Reshaping a minibinder for a bacterial luciferase domain-containing protein

The target, a luciferase domain-containing protein: MPDTLSPSQQITQAVTSWPGVEAGPGRRGEFAFTVSGREIGHLHGDHAAHFAFPKDVAASLKDEGRVVDHPVFPGKVGPAARRIADEQDIRAVIELMRLNYERVVARHGVPEAA

The starting 88-residue minibinder: LKLTELNFAEVDKVGEQLTEKEMKELLLKAAKKADPKVDVAKAKEDIEELFESYGVGEIIKLFVQSANAGRASKFELAALELVEEYVQ

The site on the target includes positively charged R27, R28, R38, K76 and R107, along with nonpolar A52, V72, F73 and P79. The binder meets it mainly through helices 3 and 4. All structures and binding effects here are computed predictions, not measurements. Each variant is built on and compared with the current lead, initially the starting design.

Q: Binder E45 grazes target R107 and H108, while E49 forms salt bridges with target R38 and R107 and a hydrogen bond with H108. Binder L62 and R71 rest on target F73 and R27, respectively. Were the binder to carry E45D + E49A + L62D + R71Y, how would it fare?

A: Likely far worse, with no reliable pose. Removing salt bridges and putting a charge against an aromatic ring could both contribute.

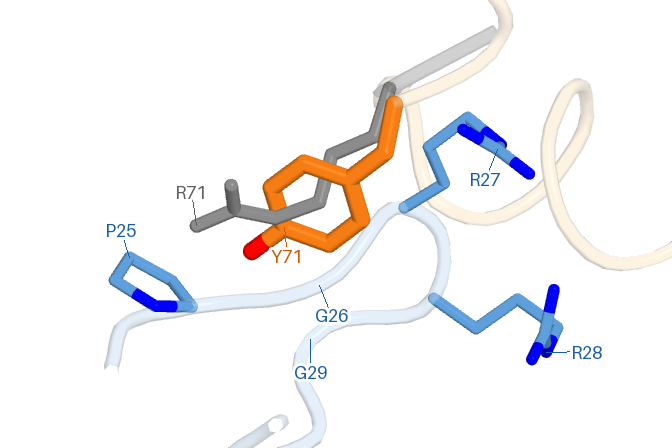
R71Y overlaid on the earlier pose near target R27 and R28, with the old side chain gray, the new one orange and target residues blue. Dashes in these pictures mark polar contacts in a single prediction; only those that persist from model to model count as bonds in the text.

Q: Binder D46 pairs with target R38, E58 lies against target F73 and pairs with K76, and R71 contacts target R27. How does binding shift with D46N + E58L + R71E?

A: It is predicted to shift sharply downward. Binder N46 hydrogen-bonds to target R38, L58 touches target F73, K76 and P79, and E71 stays against target R27. The new contacts may not repay the lost salt bridges.

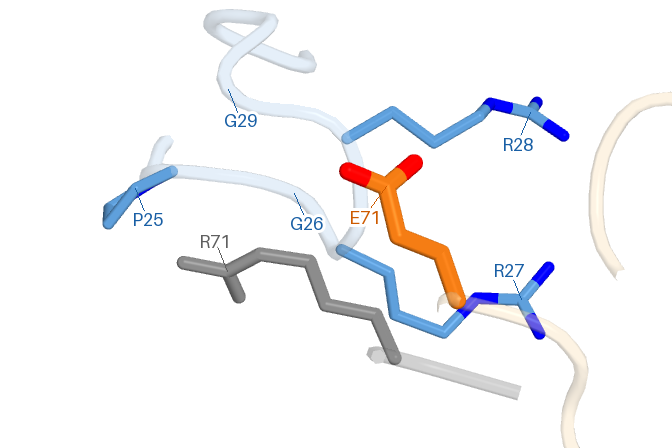
R71E near target R27 and R28.

Q: Binder E52 shares a backbone hydrogen bond with target K55 and pairs with R103 and R107. Binder E58 meets target F73 and K76, Q65 target R28, and R71 target R27. Is E52Q + E58W + Q65F + R71M better, worse or a tie?

A: Far worse, in the prediction. No dependable pose emerges, perhaps because acidic partners for the target disappear as bulky rings arrive.

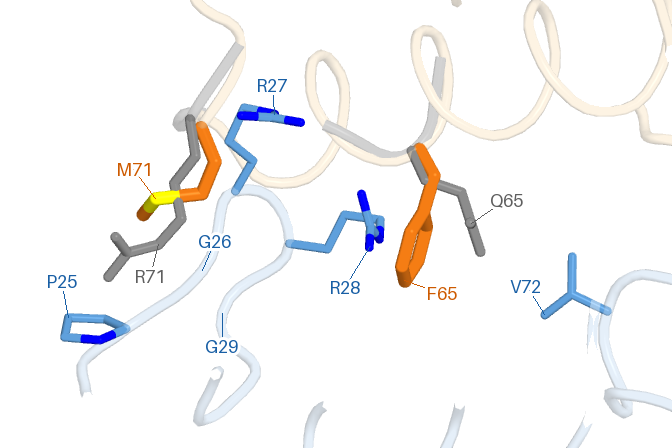
Q65F + R71M overlaid on the earlier pose near target R27, R28 and V72.

Q: Binder D12, in helix 1, has no steady target contact, while D46, in helix 3, pairs with target R38. What happens to binding with D12E + D46I?

A: It likely goes up, and this variant becomes the current lead. Binder E12 forms a salt bridge with target K76, replacing the one from binder E58, plausibly because glutamate reaches farther than aspartate. Binder I46 only brushes target R38, which now pairs with binder E45. Either replacement could be responsible.

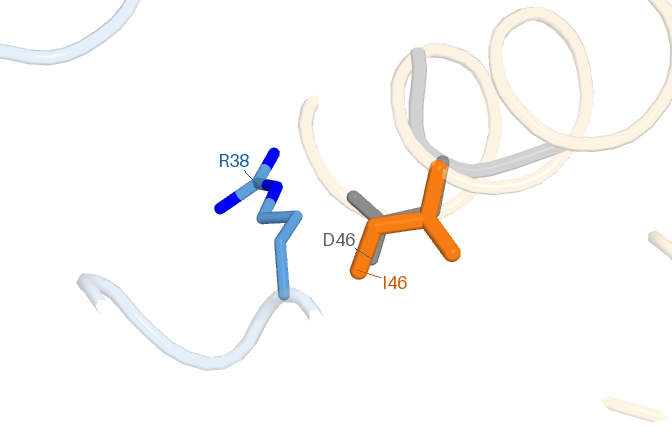
D46I beside target R38.

Q: Binder E45 pairs with target R38 and touches H108, L62 rests on target R28 and F73, and loop residue A72 grazes target R27. What does E45P + L62F + A72Y do to complex formation?

A: It is predicted to be strongly disfavored. Binder F62 and Y72 keep similar contacts, but P45 loses the salt bridge and Q65 leaves target R28. Proline may also distort helix 3.

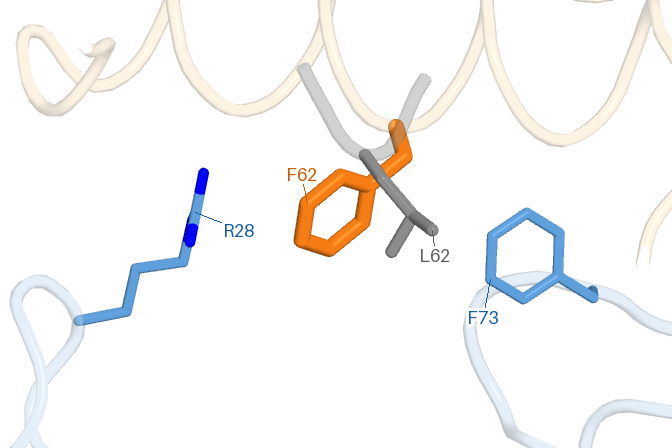
L62F beside target R28 and F73.

Q: Binder E49 engages target R38, R107 and H108, L62 contacts target R28 and F73, and E76, in helix 5, skims target R27 and R28. How would a binder carrying E49D + L62V + E76L fare?

A: Likely far worse than the current lead, with no convincing placement. Aspartate keeps the charge and valine stays nonpolar, so lost reach may matter, though the removed acid at binder position 76 is another suspect.

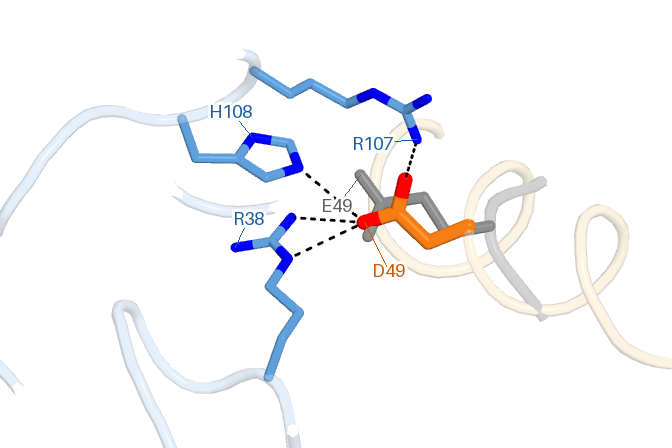
E49D near target R38, R107 and H108.

Q: Binder K61 leans on target F73 from helix 4, while binder E49 and E76 have the contacts just described. How does binding shift with E49N + K61L + E76L?

A: The prediction shifts far downward, leaving the pose uncertain. One likely cause is that short, neutral asparagine cannot form salt bridges with target R38 and R107.

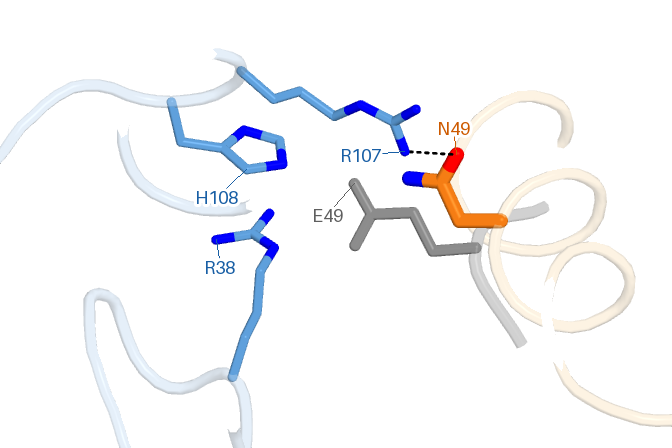
E49N near target R38, R107 and H108.

Q: Binder E58 lies against target F73 and K76. Binder R71 touches target R27 and hydrogen-bonds to the backbone of target G26. Which tag fits E58T + R71K: better, worse or tie?

A: Worse, as modeled. Binder T58 keeps target F73 but loses K76, and binder K71 contacts target R27 with a backbone hydrogen bond. Binder S53 and Q65 also lose packing, suggesting a looser fit overall.

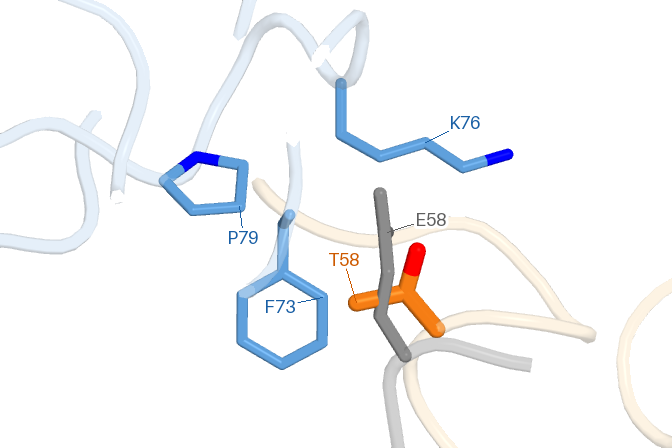
E58T near target F73, K76 and P79.

Q: Binder E45 meets target R38 and H108, and L62 meets target R28 and F73. Binder S66 hydrogen-bonds to target R28, and S73 brushes target R27. What happens to binding with E45N + L62T + S66D + S73E?

A: It likely drops steeply. Binder D66 pairs with target R27 and R28, and E73 with target R27, but the pose moves, binder N45 loses steady contact and T62 hardly reaches its neighbors. New salt bridges apparently cannot offset the contacts given up.

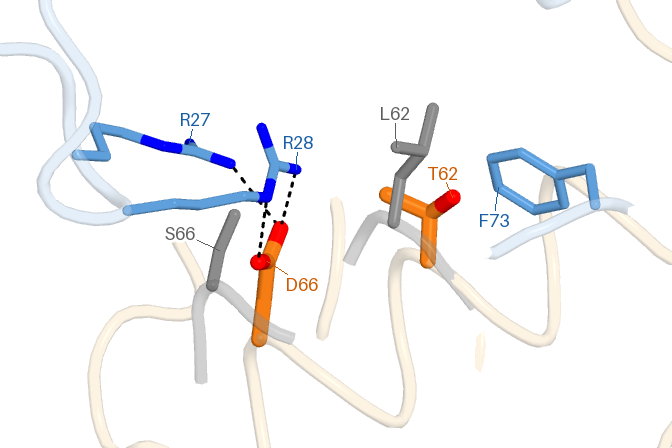
S66D + L62T near target R27, R28 and F73.

Q: Binder E45 meets target R38 and H108, Q65 rests on target R28, A69 skims target R27 and R28, and R71 contacts target G26 and R27. How does E45L + Q65M + A69Y + R71K affect complex formation?

A: It is predicted to be favored, making this the current lead. Binder L45 rests on target H108, M65 spans target R28 and V72, Y69 covers target R27, R28 and G29, and K71 stays on target R27. Broader packing probably helps, since arginine offers a hydrocarbon stem and a flat face as well as charge. No single replacement can claim the gain.

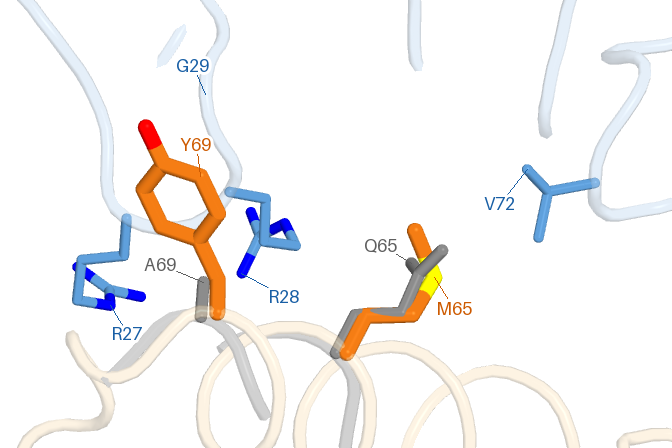
A69Y + Q65M near target R27, R28, G29 and V72.

Q: Binder E12 pairs with target K76, F51 grazes target K55, E52 engages target K55 and R107, and L62 sits on target R28 and F73. Were the binder to carry E12P + F51M + E52Q + L62R, how would it fare?

A: Likely far worse, and it cannot be placed reliably. Lost acids, a proline in helix 1 and a positive charge facing target R28 are all plausible causes.

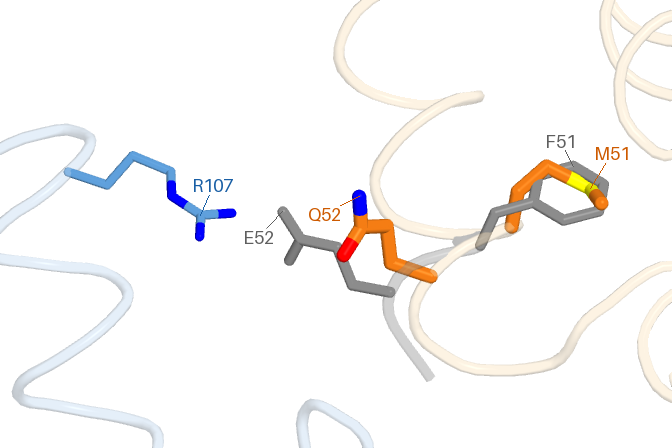
E52Q + F51M overlaid on the earlier pose near target R107.

Q: Binder L45 touches target H108, and loop residue Y54 rests on target A52 and P79. Binder E58 meets target F73 and K76, and K61 meets target V72 and F73. How does binding shift with L45W + Y54I + E58W + K61F?

A: It is expected to shift far downward. There is no trustworthy pose to explain why, though the large rings may crowd the interface while isoleucine underfills the tyrosine's space.

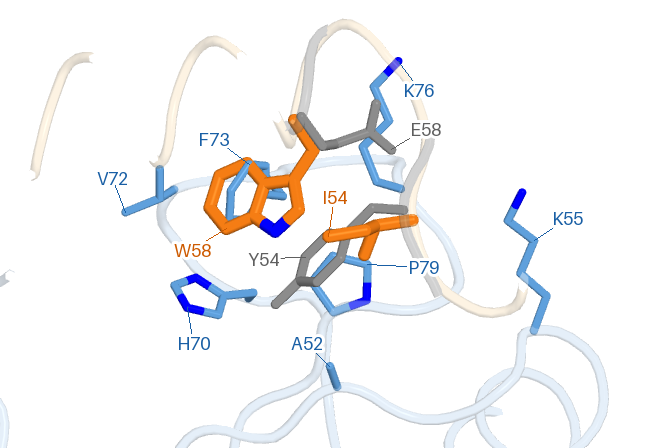
E58W + Y54I overlaid on the earlier pose near target A52, F73, K76 and P79.

Q: Binder L45 touches target H108, and E49 engages target R38, R107 and H108. Is L45Y + E49N better, worse or a tie?

A: Far worse, by prediction. As with every variant replacing binder E49, no reliable pose results. That points to a need for this glutamate, although it is never changed alone.

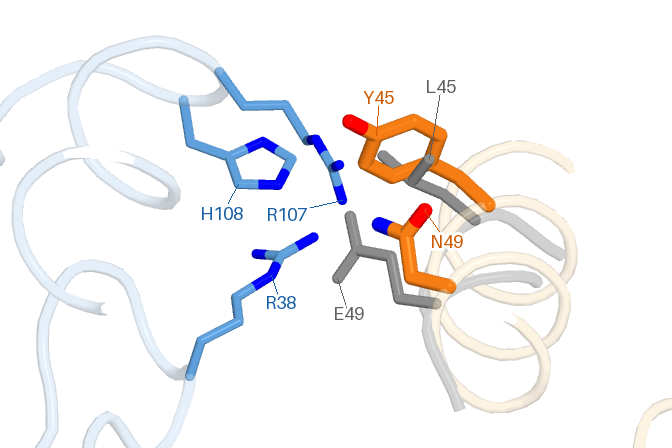
E49N + L45Y overlaid on the earlier pose near target R38, R107 and H108.

Q: Binder K61 touches target V72 and F73 and hydrogen-bonds to the V72 backbone. Binder F75 and L77, in helix 5, make no lasting target contact. What happens to binding with K61Y + F75M + L77K?

A: It likely goes up, and the variant takes over as the current lead. Binder Y61 loses the hydrogen bond but keeps the packing. Binder F8 moves from target V72 to F73 and K76, and binder M65 gains target F73, suggesting a snugger nonpolar cluster. Binder M75 and K77 still lack steady contacts but could act indirectly.

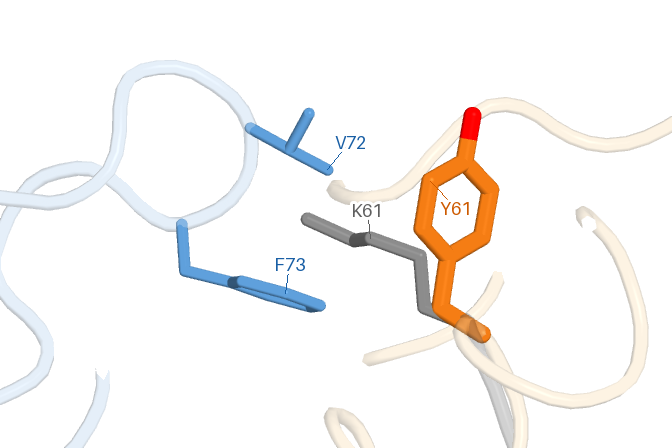
K61Y beside target V72 and F73.

Q: Binder F8 lies on target F73 and K76, and L45 on target H108. Binder E12 pairs with target K76, and E76 with target R27 and R28. What does F8D + E12D + L45I + E76S do to complex formation?

A: It is predicted to be strongly disfavored. Binder D12 keeps its salt bridge, but D8 and S76 disengage, I45 makes only glancing contact, and M65 leaves target V72 and F73. Lost packing and lost charge pairing probably both count.

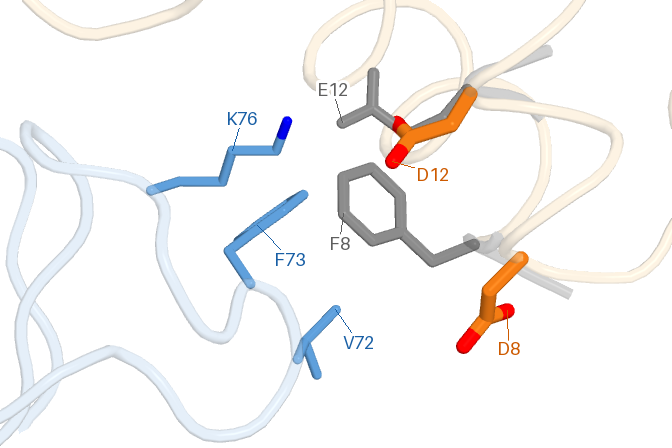
F8D + E12D near target V72, F73 and K76.

Q: Binder F8 and E58 both contact target F73 and K76, Y54 rests on target A52 and P79, and E76 pairs with target R27 and R28. How would a binder carrying F8W + Y54Q + E58F + E76Y fare?

A: Likely far worse, with its position on the target unresolved. Extra bulk around target F73, fewer acids and the loss of the binder's Y54 ring may each play a part.

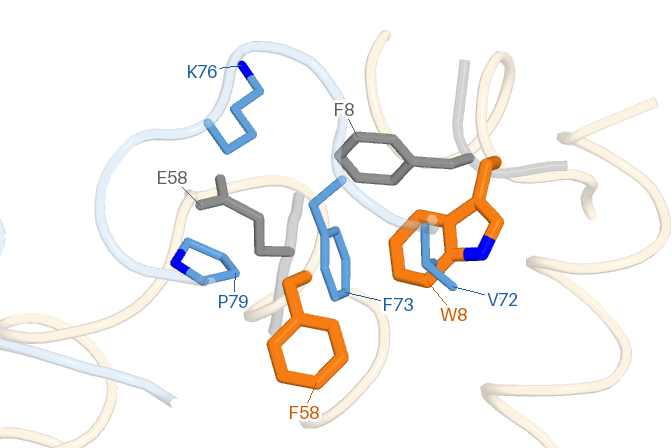
E58F + F8W overlaid on the earlier pose near target V72, F73, K76 and P79.

The best design carries D12E + E45L + D46I + K61Y + Q65M + A69Y + R71K + F75M + L77K. It is predicted to bind far better than the start, with a confidently modeled interface.

Its sequence: LKLTELNFAEVEKVGEQLTEKEMKELLLKAAKKADPKVDVAKAKLIIEELFESYGVGEIIYLFVMSANYGKASKMEKAALELVEEYVQ

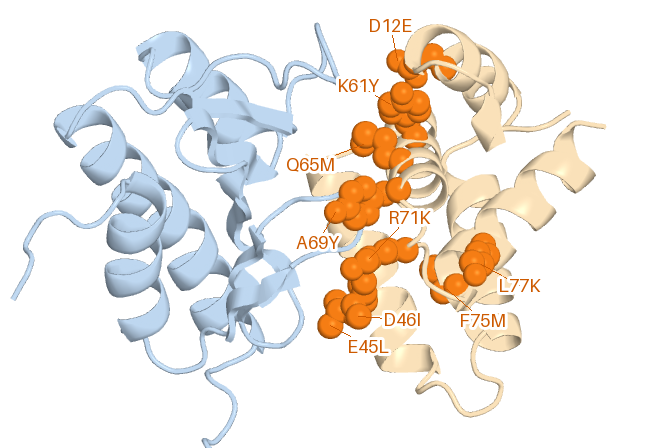
The whole final complex, with the target pale blue, the binder pale orange and side chains that differ from the start as orange spheres.

What does this target want? The replacements come in groups, so lessons about single positions are inferences. The predictions favor glutamates facing its positive charges: binder E49 for target R38 and R107 above all, with E52 for target R107, E12 for target K76, and E76 for target R27 and R28.

They also favor aromatic and nonpolar side chains around target F73, supplied by binder F8, Y61, L62 and M65. Tyrosine suits binder position 54, against target A52 and P79, and position 69, against target R28 and G29. Leucine at binder position 45 suits target H108.

The predictions argue against shortening or neutralizing binder E49, putting proline in the helices, or replacing binder Y54, E58 or L62. Every variant that alters L62 fares far worse, even with another nonpolar residue. Overall, they favor adding packing around the central salt bridges over adding charge at the expense of fit.